Engineer: An arginine on the target sits beside a strip of leucines, where it can meet a binder with both its charged tip and its greasy stem. The protein is a restriction endonuclease type IV Mrr domain-containing protein from Nitrospirota, possibly just one domain of it.

The target sequence is MNALGFIRKLCTRFHALVRELRLRSENRPPFDVEDEHDVRDMVRALLCLEFEDLSMEEWTPPYAGSASRTDFFLKQERIVIVVKKTRQGLGAKEIADQVAIDFQRYSIHPNCHMLLCFIYDPEGRVVNPRRLEANLARESAGRTVEVLIAPK

The starting minibinder is MSFSDLTKEELIELFESAAEAGENPGFSPQELALGMAFIEIFGDASFNARRLARALRLIYRRFLSR

Backbone model:
């Protein structure tokens, strides 16, 4: 399986894994993925199934302000992976605005050819995720944006 | 022992045997549960046992060791 195929599988199966871990964990401490930081840390660990540390680096986009959001850059594949999680007050519209900002920020990345945005939506706050994926996907100036919303 | 030489089926048997015995050569009960979930969810993906063990340790340290 190529790198992009693995990343897509990681994103689409992410919630199933979280559910299984919650069901199988003992009560010390309870397993939970509650916020975007938790999603990011879990994605980081899952990427180690396929990628060595030497092929992956963390990157903070310029102009992100004081918030220390770390994204993943796969150097060999030239893919940036951005992680987001829906919550109360952060649904389809807010996600779309954030993806547009990310695309602009990563347009100046020296070696990025693809931006892959994983949106973890465990509560189904995005009503029509396939439409939102299609609306946000683009290919322009030799760069590609792919959005994966999961679960569906 | 190197997990990288095991087939998927041998790795599943190793984790199940360790879970039944209440022992794990370097794995806690929570890490075994993670390993079983990984195999169940990603068992059709190409990875080796060393990478699985590393991923399990990262998740355990971040989410379960507190």
């Amino acid at each position: 399986m190529n790198a992009l195929g693995f990343i897509r599988k990681l994103c689409t199966r992410f919630h199933a894994l979280v559910r299984e871990l919650r069901l199988r964990s003992e009560n010390r401490p309870p397993f939970d993925v509650e916020d975007e930081h938790d999603v990011r840390d879990m994605v980081r660990a899952l990427l180690c199934l396929e990628f060595e540390d030497l092929s992956m680096e963390e990157w903070t986009p310029p102009y992100a302000g004081s918030a220390s959001r770390t994204d993943f850059f796969l150097k060999q594949e030239r893919i940036v992976i951005v992680v987001k999680k829906t919550r109360q007050g952060l649904g389809a519209k807010e996600i779309a605005d954030q993806v547009a900002i990310d695309f602009q920020r990563y347009s100046i990345h020296p070696n990025c050819h693809m931006l892959l945005c994983f949106i973890y939506d465990p509560e189904g706050r995005v009503v029509n995720p396939r439409r939102l994926e299609a609306n946000l996907a683009r290919e322009s100036a030799g760069r590609t944006v792919e959005v994966l919303i999961a679960p569906k | 022992m190197s997990f990288s030489d095991l087939t998927k089926e041998e790795l599943i048997e190793l984790f199940e045997s360790a879970a039944e015995a209440g022992e794990n050569p370097g794995f806690s009960p929570q890490e075994l549960a993670l390993g079983m979930a990984f195999i169940e969810i990603f068992g059709d993906a190409s990875f080796n046992a060393r990478r699985l063990a590393r991923a399990l340790r990262l998740i355990y340290r971040r989410f379960l060791s507190r």

Analyst: That is the target's Arg13, and the binder covers the site with its second and third helices and the loop between them. All structures and binding effects here are computational judgments from modelled interfaces, not measurements. Each variant changes the parent, meaning the best binder so far.

Engineer: What does p.Met36Glu+p.Phe42Leu+p.Arg54Glu do? In helix 2, Met36 grazes the target's Arg24, and Phe42 rests against its Lys9, Leu10, Arg13 and Leu17. In helix 3, Arg54 touches its Cys48 and pairs with its Asp53.

Analyst: Predicted affinity decreases sharply, and no reliable binding mode emerges. Leucine may underfill the ring's space and Glu54 may repel the target's Asp53, but their effects cannot be separated.

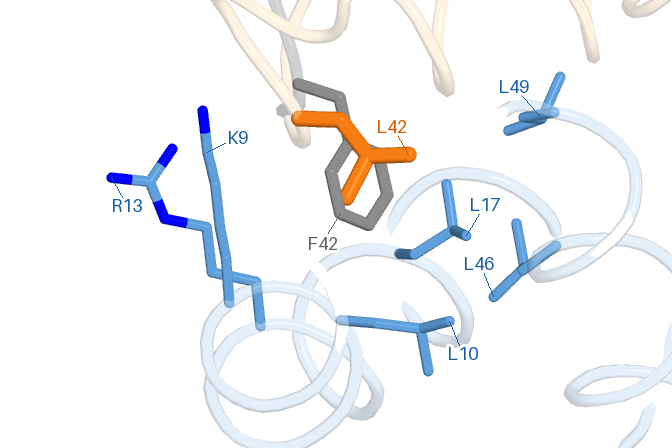
The p.Phe42Leu change near target Lys9, Leu10, Arg13 and Leu17, with the old side chain gray, the new one orange and target residues blue. Only one of the repeated predictions is pictured each time, with dashes for its possible hydrogen bonds; a bond that most other predictions lack is treated as absent in the text.

Engineer: And p.Ile59Leu+p.Leu64Trp, in helix 3? Ile59 lies against the target's Met42 and Ala45, and Leu64 against its Phe31.

Analyst: Predicted affinity is essentially unchanged, so the parent stays. Leu59 keeps the same partners, while Trp64 trades the target's Phe31 for its Ser25 and Pro29. Hydrophobic contact seems to be exchanged with little net benefit.

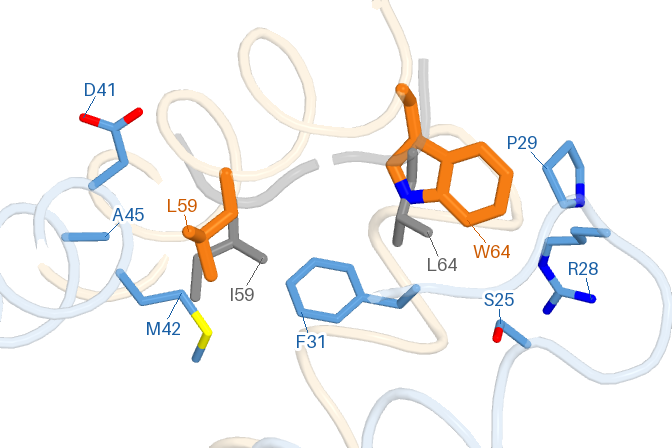
Changes p.Ile59Leu+p.Leu64Trp with target Ser25, Pro29, Phe31, Met42 and Ala45.

Engineer: How about p.Arg51Glu+p.Leu58Gln, in the same helix? Arg51 leans on the target's Leu49 and Glu50, hydrogen-bonds to the Glu50 backbone and forms a salt bridge with Glu52. Leu58 touches the target's Ala45.

Analyst: A large predicted loss, with no dependable placement. Glu51 would face acidic neighbors, and Gln58 would bring a polar group to a nonpolar contact.

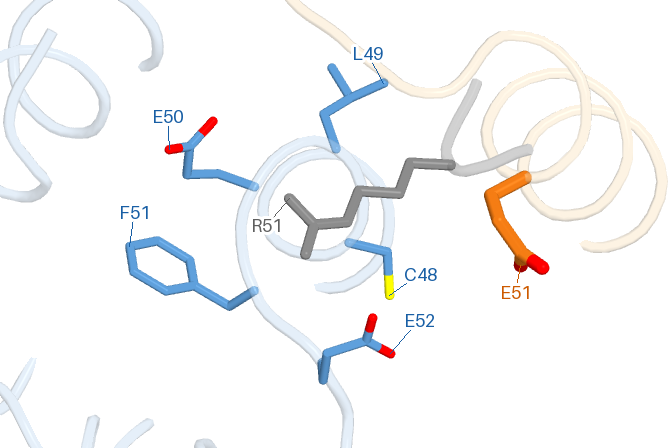
The p.Arg51Glu change overlaid on the parent's pose, near target Leu49, Glu50 and Glu52.

Engineer: What about p.Glu40Met+p.Ala55Asp? Glu40 in helix 2 skims the target's Glu20 and Arg24, and Ala55 in helix 3 sits against its Leu49.

Analyst: The pair is computed to be strongly unfavorable, and the docking is uncertain. Pressing a carboxylate against leucine is the likelier problem, since it would shed water without gaining a partner.

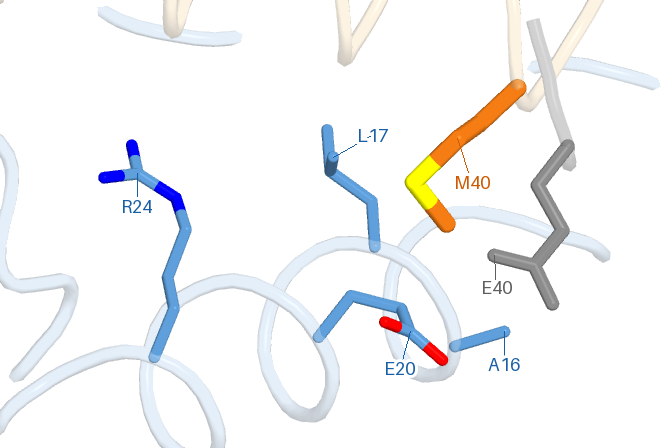
The p.Glu40Met change beside target Glu20 and Arg24.

Engineer: Consider p.Ile41Leu+p.Phe63His+p.Leu64Phe. Ile41 in helix 2 contacts the target's Arg13, Ala16 and Leu17, and its backbone hydrogen-bonds to Arg13. Phe63 covers the target's Phe31, Asp38 and Met42, and Leu64 also meets Phe31.

Analyst: This is expected to reduce affinity, and no trustworthy pose remains. Leucine branches differently from isoleucine, and histidine is more polar than phenylalanine, so either could disturb the packing.

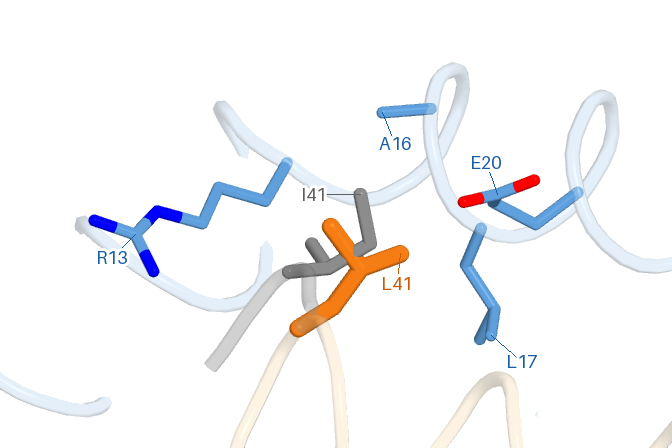
The p.Ile41Leu change with target Arg13, Ala16 and Leu17.

Engineer: And p.Gln30Glu+p.Asp44Asn? Gln30 in helix 2 brushes the target's Glu26 and Arg28, while Asp44 in the loop forms salt bridges with its Lys9 and Arg13.

Analyst: A predicted loss, with the binder's position unresolved. Asparagine keeps aspartate's shape without its charge, which suggests the salt bridges matter, though Glu30 may contribute.

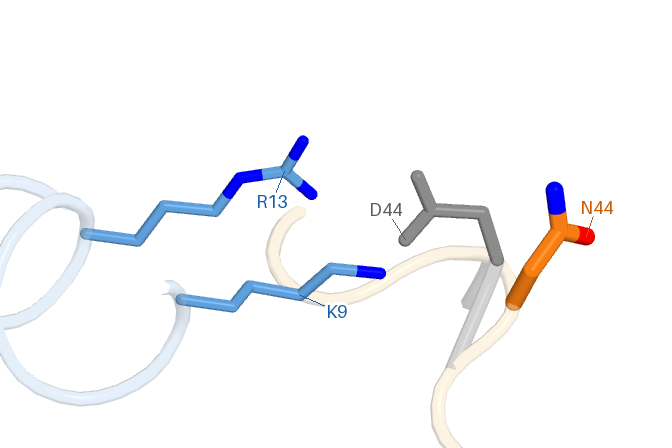
The p.Asp44Asn change facing target Lys9 and Arg13.

Engineer: What happens with p.Asp44Ile+p.Ile59Ala? Asp44 has those salt bridges, and Ile59 touches the target's Met42 and Ala45.

Analyst: Predicted affinity decreases. Ile44 finds no stable partner, Ala59 hardly reaches the target, and the binder's Arg62 loses its bridge to the target's Asp38. Helix 2 picks up contacts with the target's Lys9, Phe31 and Met42, apparently too little to compensate.

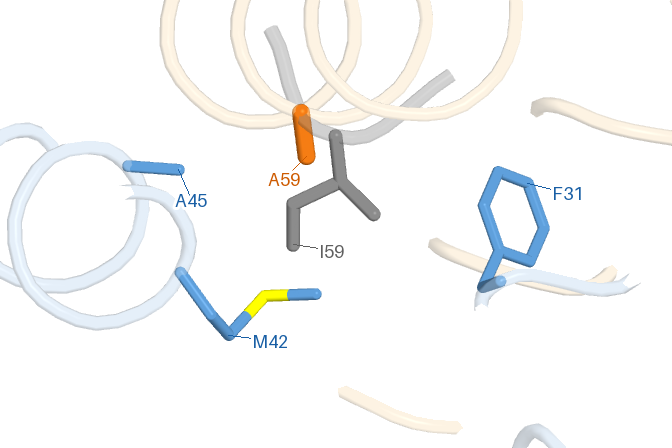
The p.Ile59Ala change near target Phe31, Met42 and Ala45.

Engineer: How does p.Ala33Arg+p.Leu58Tyr fare? Ala33 in helix 2 touches the target's Arg24, and Leu58 its Ala45.

Analyst: It is computed to be about neutral, and the starting design remains the parent. Arg33 adds a backbone hydrogen bond with the target's Arg24 and a salt bridge with its Glu26. Tyr58 spreads over the target's Asp41, Arg44 and Ala45. The contacts alone don't explain why these additions bring no benefit.

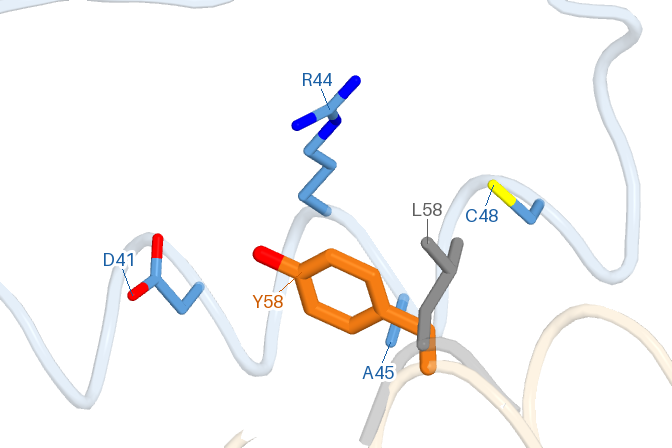
The p.Leu58Tyr change with target Asp41, Arg44 and Ala45.

Engineer: What about p.Arg54Lys+p.Leu58Ala+p.Leu64Phe? Arg54 meets the target's Cys48 and Asp53, Leu58 its Ala45, and Leu64 its Phe31.

Analyst: A predicted gain, and this becomes the parent. Lys54 and Ala58 preserve the old contacts, Phe64 reaches the target's Ser25 as well as Phe31, and the binder's Phe63 adds the target's Asp41. Aromatic packing may help, but Phe64 also appears in an earlier losing combination, and no change is isolated.

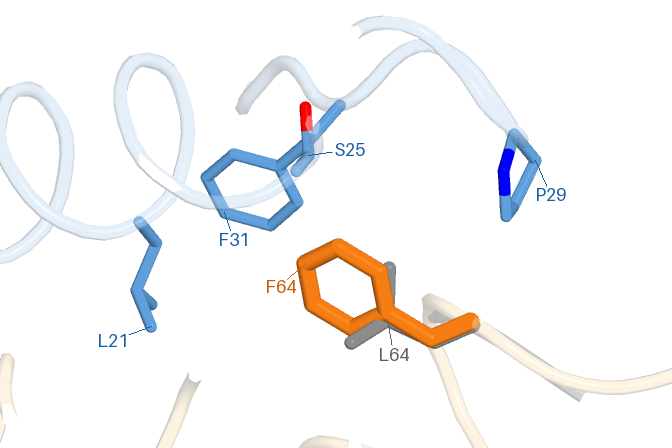
The p.Leu64Phe change among target Leu21, Ser25, Pro29 and Phe31.

Engineer: On that parent, what does p.Ala33Met+p.Asp44Pro+p.Phe47Asn do? Ala33 now only grazes the target's Arg24. In the loop, Asp44 pairs with the target's Lys9 and Arg13, and Phe47 rests on its Leu49.

Analyst: It is expected to reduce affinity greatly, leaving no credible pose. The loop gives up both a charge and a hydrophobic ring, and proline may distort it.

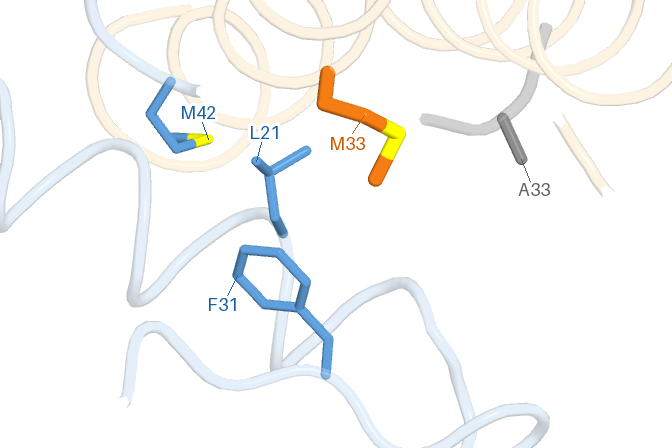
The p.Ala33Met change overlaid on the parent's pose, with target Leu21, Phe31 and Met42.

Engineer: And p.Leu34Ile+p.Ile41Val, in helix 2? Leu34 touches the target's Leu21. Ile41 lies against its Arg13, Ala16, Leu17 and Glu20, with the backbone bond to Arg13.

Analyst: Predicted affinity increases, so both changes carry forward. The new residues keep all those contacts, and the binder's Glu40 now rests on the target's Glu20. The helix may seat more closely, though the contacts say little about why.

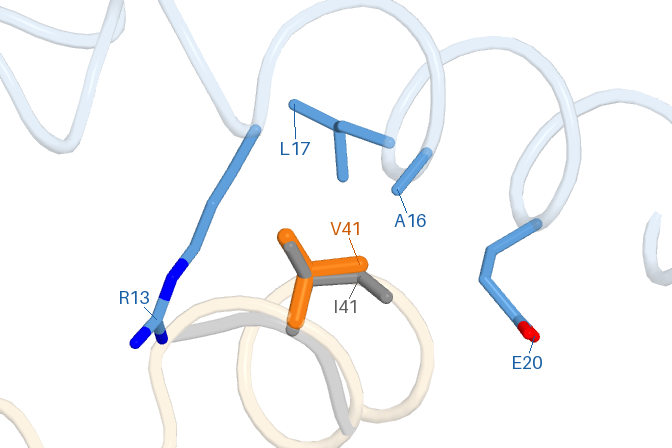
The p.Ile41Val change with target Arg13, Ala16, Leu17 and Glu20.

Engineer: How about p.Val41Ala+p.Ser46Lys? Val41 occupies that same patch, and Ser46 in the loop just reaches the target's Glu50.

Analyst: This is computed to be highly unfavorable, with no well-defined complex. Alanine may be too small to cover the target's Ala16 and Leu17, although Lys46 could share the blame.

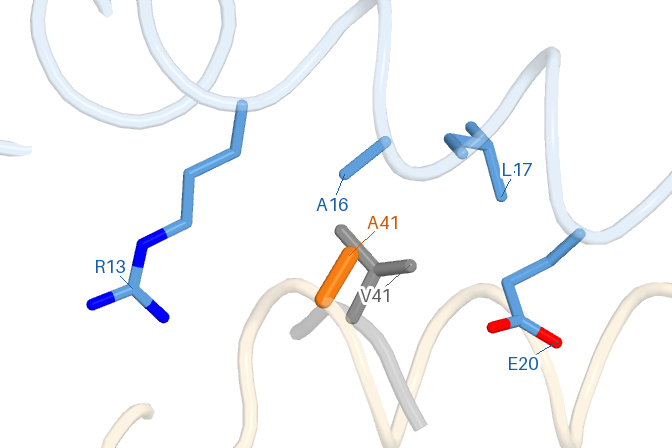
The p.Val41Ala change beside target Arg13, Ala16, Leu17 and Glu20.

Engineer: Consider p.Leu52Ile+p.Lys54Pro in helix 3. Leu52 lightly touches the target's Leu49, and Lys54 meets its Cys48 and Asp53.

Analyst: Predicted affinity decreases steeply. Ile52 remains marginal, and Pro54 makes no lasting contact. The binder's Phe38 gains the target's Leu49, but contacts with the target's Ala45, Leu46 and Glu50 backbone are lost. Proline removes the salt bridge and probably disrupts the helix.

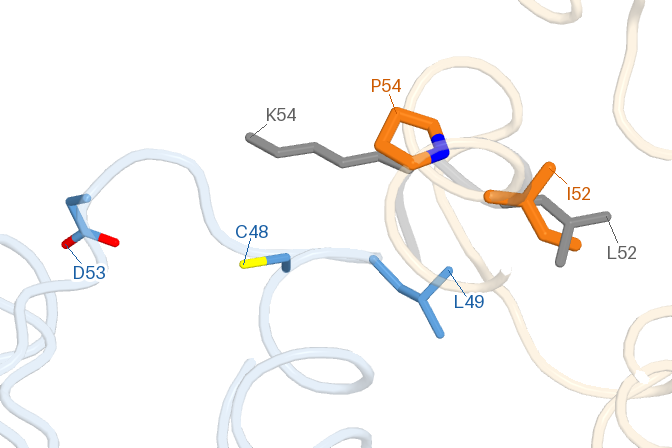
Changes p.Leu52Ile+p.Lys54Pro near target Cys48, Leu49 and Asp53.

Engineer: What about p.Phe47Gln+p.Phe63Glu? Phe47 rests on the target's Leu49, and Phe63 on its Phe31, Asp38, Asp41 and Met42.

Analyst: The predicted loss is large, and the binder cannot be placed with confidence. Both rings give way to polar groups, and Glu63 would probably be repelled by the target's aspartates.

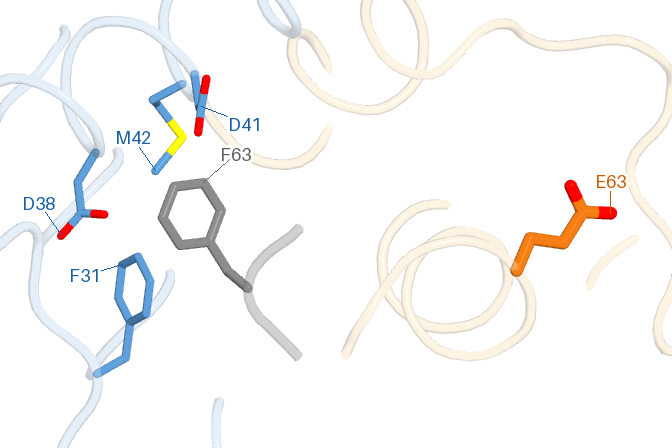
The p.Phe63Glu change overlaid on the parent's pose, with target Phe31, Asp38, Asp41 and Met42.

Engineer: And p.Phe38His+p.Leu52Thr? Phe38 in helix 2 contacts the target's Leu17 and Leu46, while Leu52 skims its Leu49.

Analyst: The combination is expected to reduce affinity severely, and its pose is unreliable. Both replacements likely put polar atoms against leucines that cannot hydrogen-bond with them.

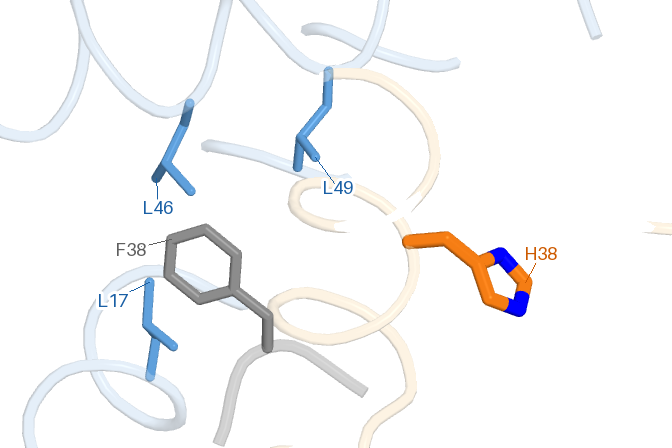
The p.Phe38His change overlaid on the parent's pose, near target Leu17, Leu46 and Leu49.

Engineer: What does p.Phe38Asn+p.Leu52Glu do at those same leucine contacts?

Analyst: It too is computed to be very unfavorable, without a convincing pose. That fits a preference for nonpolar side chains here, but because both positions change again, neither can be singled out.

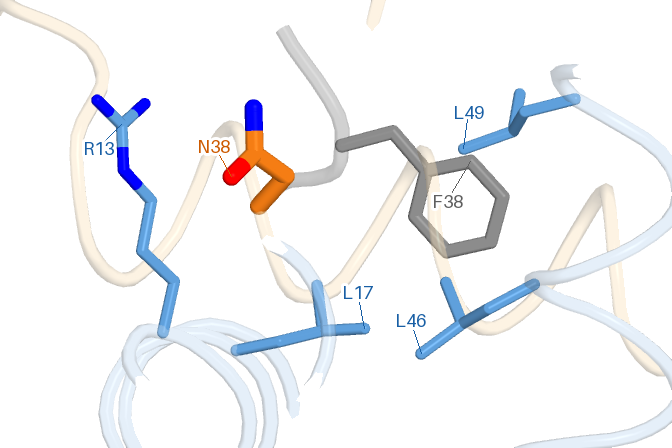
The p.Phe38Asn change overlaid on the parent's pose, with target Arg13, Leu17, Leu46 and Leu49.

Engineer: How does p.Met36Trp+p.Val41Ser+p.Arg51His fare? Met36 lies on the target's Arg24, Val41 on its patch around Ala16 and Leu17, and Arg51 engages its Leu49, Glu50 and Glu52.

Analyst: A heavy predicted loss, with no settled binding mode. Serine offers little hydrophobic cover, and histidine lacks arginine's reach and dependable charge. Tryptophan's part is unclear.

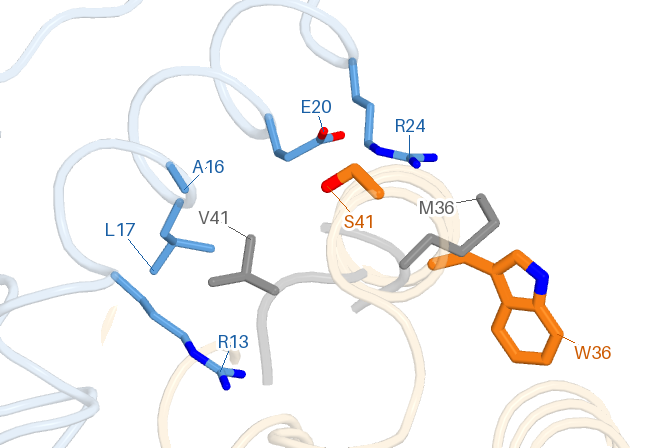
Changes p.Met36Trp+p.Val41Ser overlaid on the parent's pose, with target Arg13, Ala16, Leu17, Glu20 and Arg24.

Engineer: And p.Phe42Pro+p.Ile59Ser? Phe42 touches the target's Lys9, Leu10, Arg13, Leu17 and Leu46, and Ile59 its Met42 and Ala45.

Analyst: Predicted affinity decreases markedly, and the docking is again doubtful. Each helix loses a hydrophobic side chain, and proline may also deform the end of helix 2.

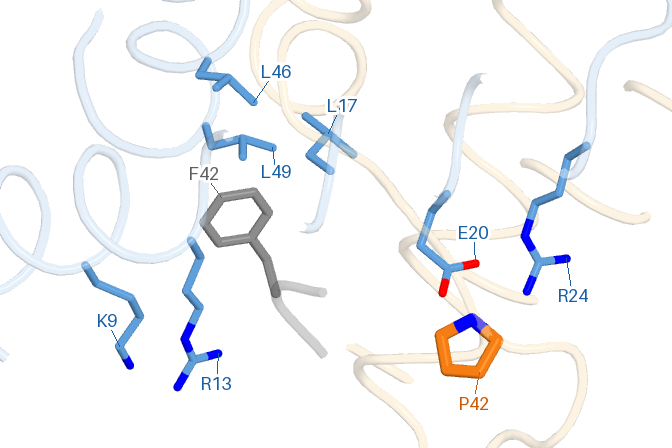
The p.Phe42Pro change overlaid on the parent's pose, near target Lys9, Arg13, Leu17 and Leu46.

Engineer: What about p.Phe38Leu+p.Glu40Lys? Phe38 contacts the target's Leu17 and Leu46, and Glu40 lies against its similarly charged Glu20.

Analyst: This is expected to enhance affinity, and it becomes the parent. Lys40 forms a salt bridge with the target's Glu20, though it also approaches the positive Arg24. Leu38 keeps the target's Leu17 but loses Leu46, and the binder's Ala45 gains the target's Phe6. Turning repulsion into attraction is a plausible reason, but the changes are only seen together.

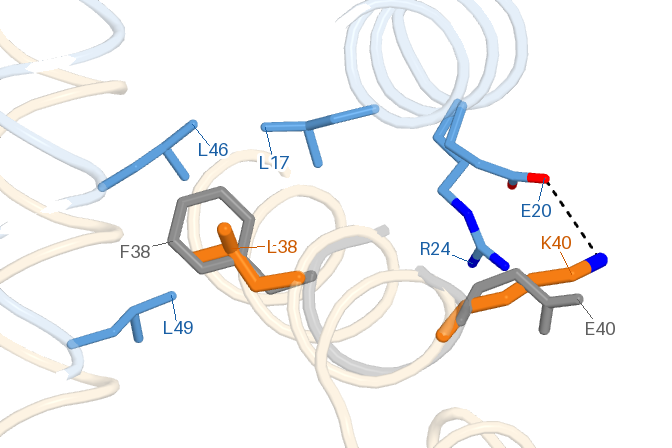
Changes p.Phe38Leu+p.Glu40Lys with target Leu17, Glu20, Arg24 and Leu46.

Engineer: Which design is best overall?

Analyst: That one, carrying p.Leu34Ile+p.Phe38Leu+p.Glu40Lys+p.Ile41Val+p.Arg54Lys+p.Leu58Ala+p.Leu64Phe. It shows a large predicted gain over the start and a confidently modelled interface.

Its sequence is MSFSDLTKEELIELFESAAEAGENPGFSPQELAIGMALIKVFGDASFNARRLAKALRAIYRRFFSR

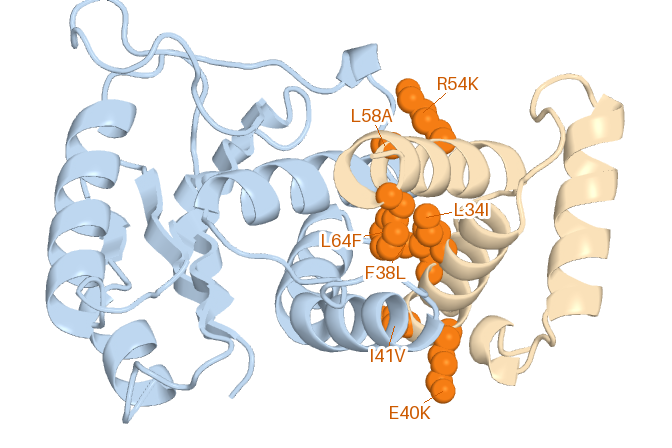
The whole final complex, with the target pale blue, the binder pale orange and side chains that differ from the start as orange spheres.

Engineer: So what does this target want from a binder?

Analyst: The predictions favor a hydrophobic center with matched charges around it, though the grouped changes make each position's role an inference. On helix 2, nonpolar Ile34, Leu38, Val41 and Phe42 cover the target's surface around Leu17 and Leu21. The binder's Phe47 and small Ala55 meet the target's Leu49. Isoleucine or leucine at binder position 59 suits the target's Met42 and Ala45, and the binder's Phe63 and Phe64 suit its Phe31.

At the rim, the predictions favor the binder's Asp44 facing the target's Lys9 and Arg13. They also favor positive side chains at binder positions 40, 51, 54 and 62, facing the target's Glu20, Glu52, Asp53 and Asp38–Asp41 pair, respectively. They disfavor polar groups in the hydrophobic center, acids facing those acidic patches, prolines at the interface, and shrinking binder position 41 or 59 to alanine or serine. Extra bulk at binder positions 33 and 58 brings no predicted advantage.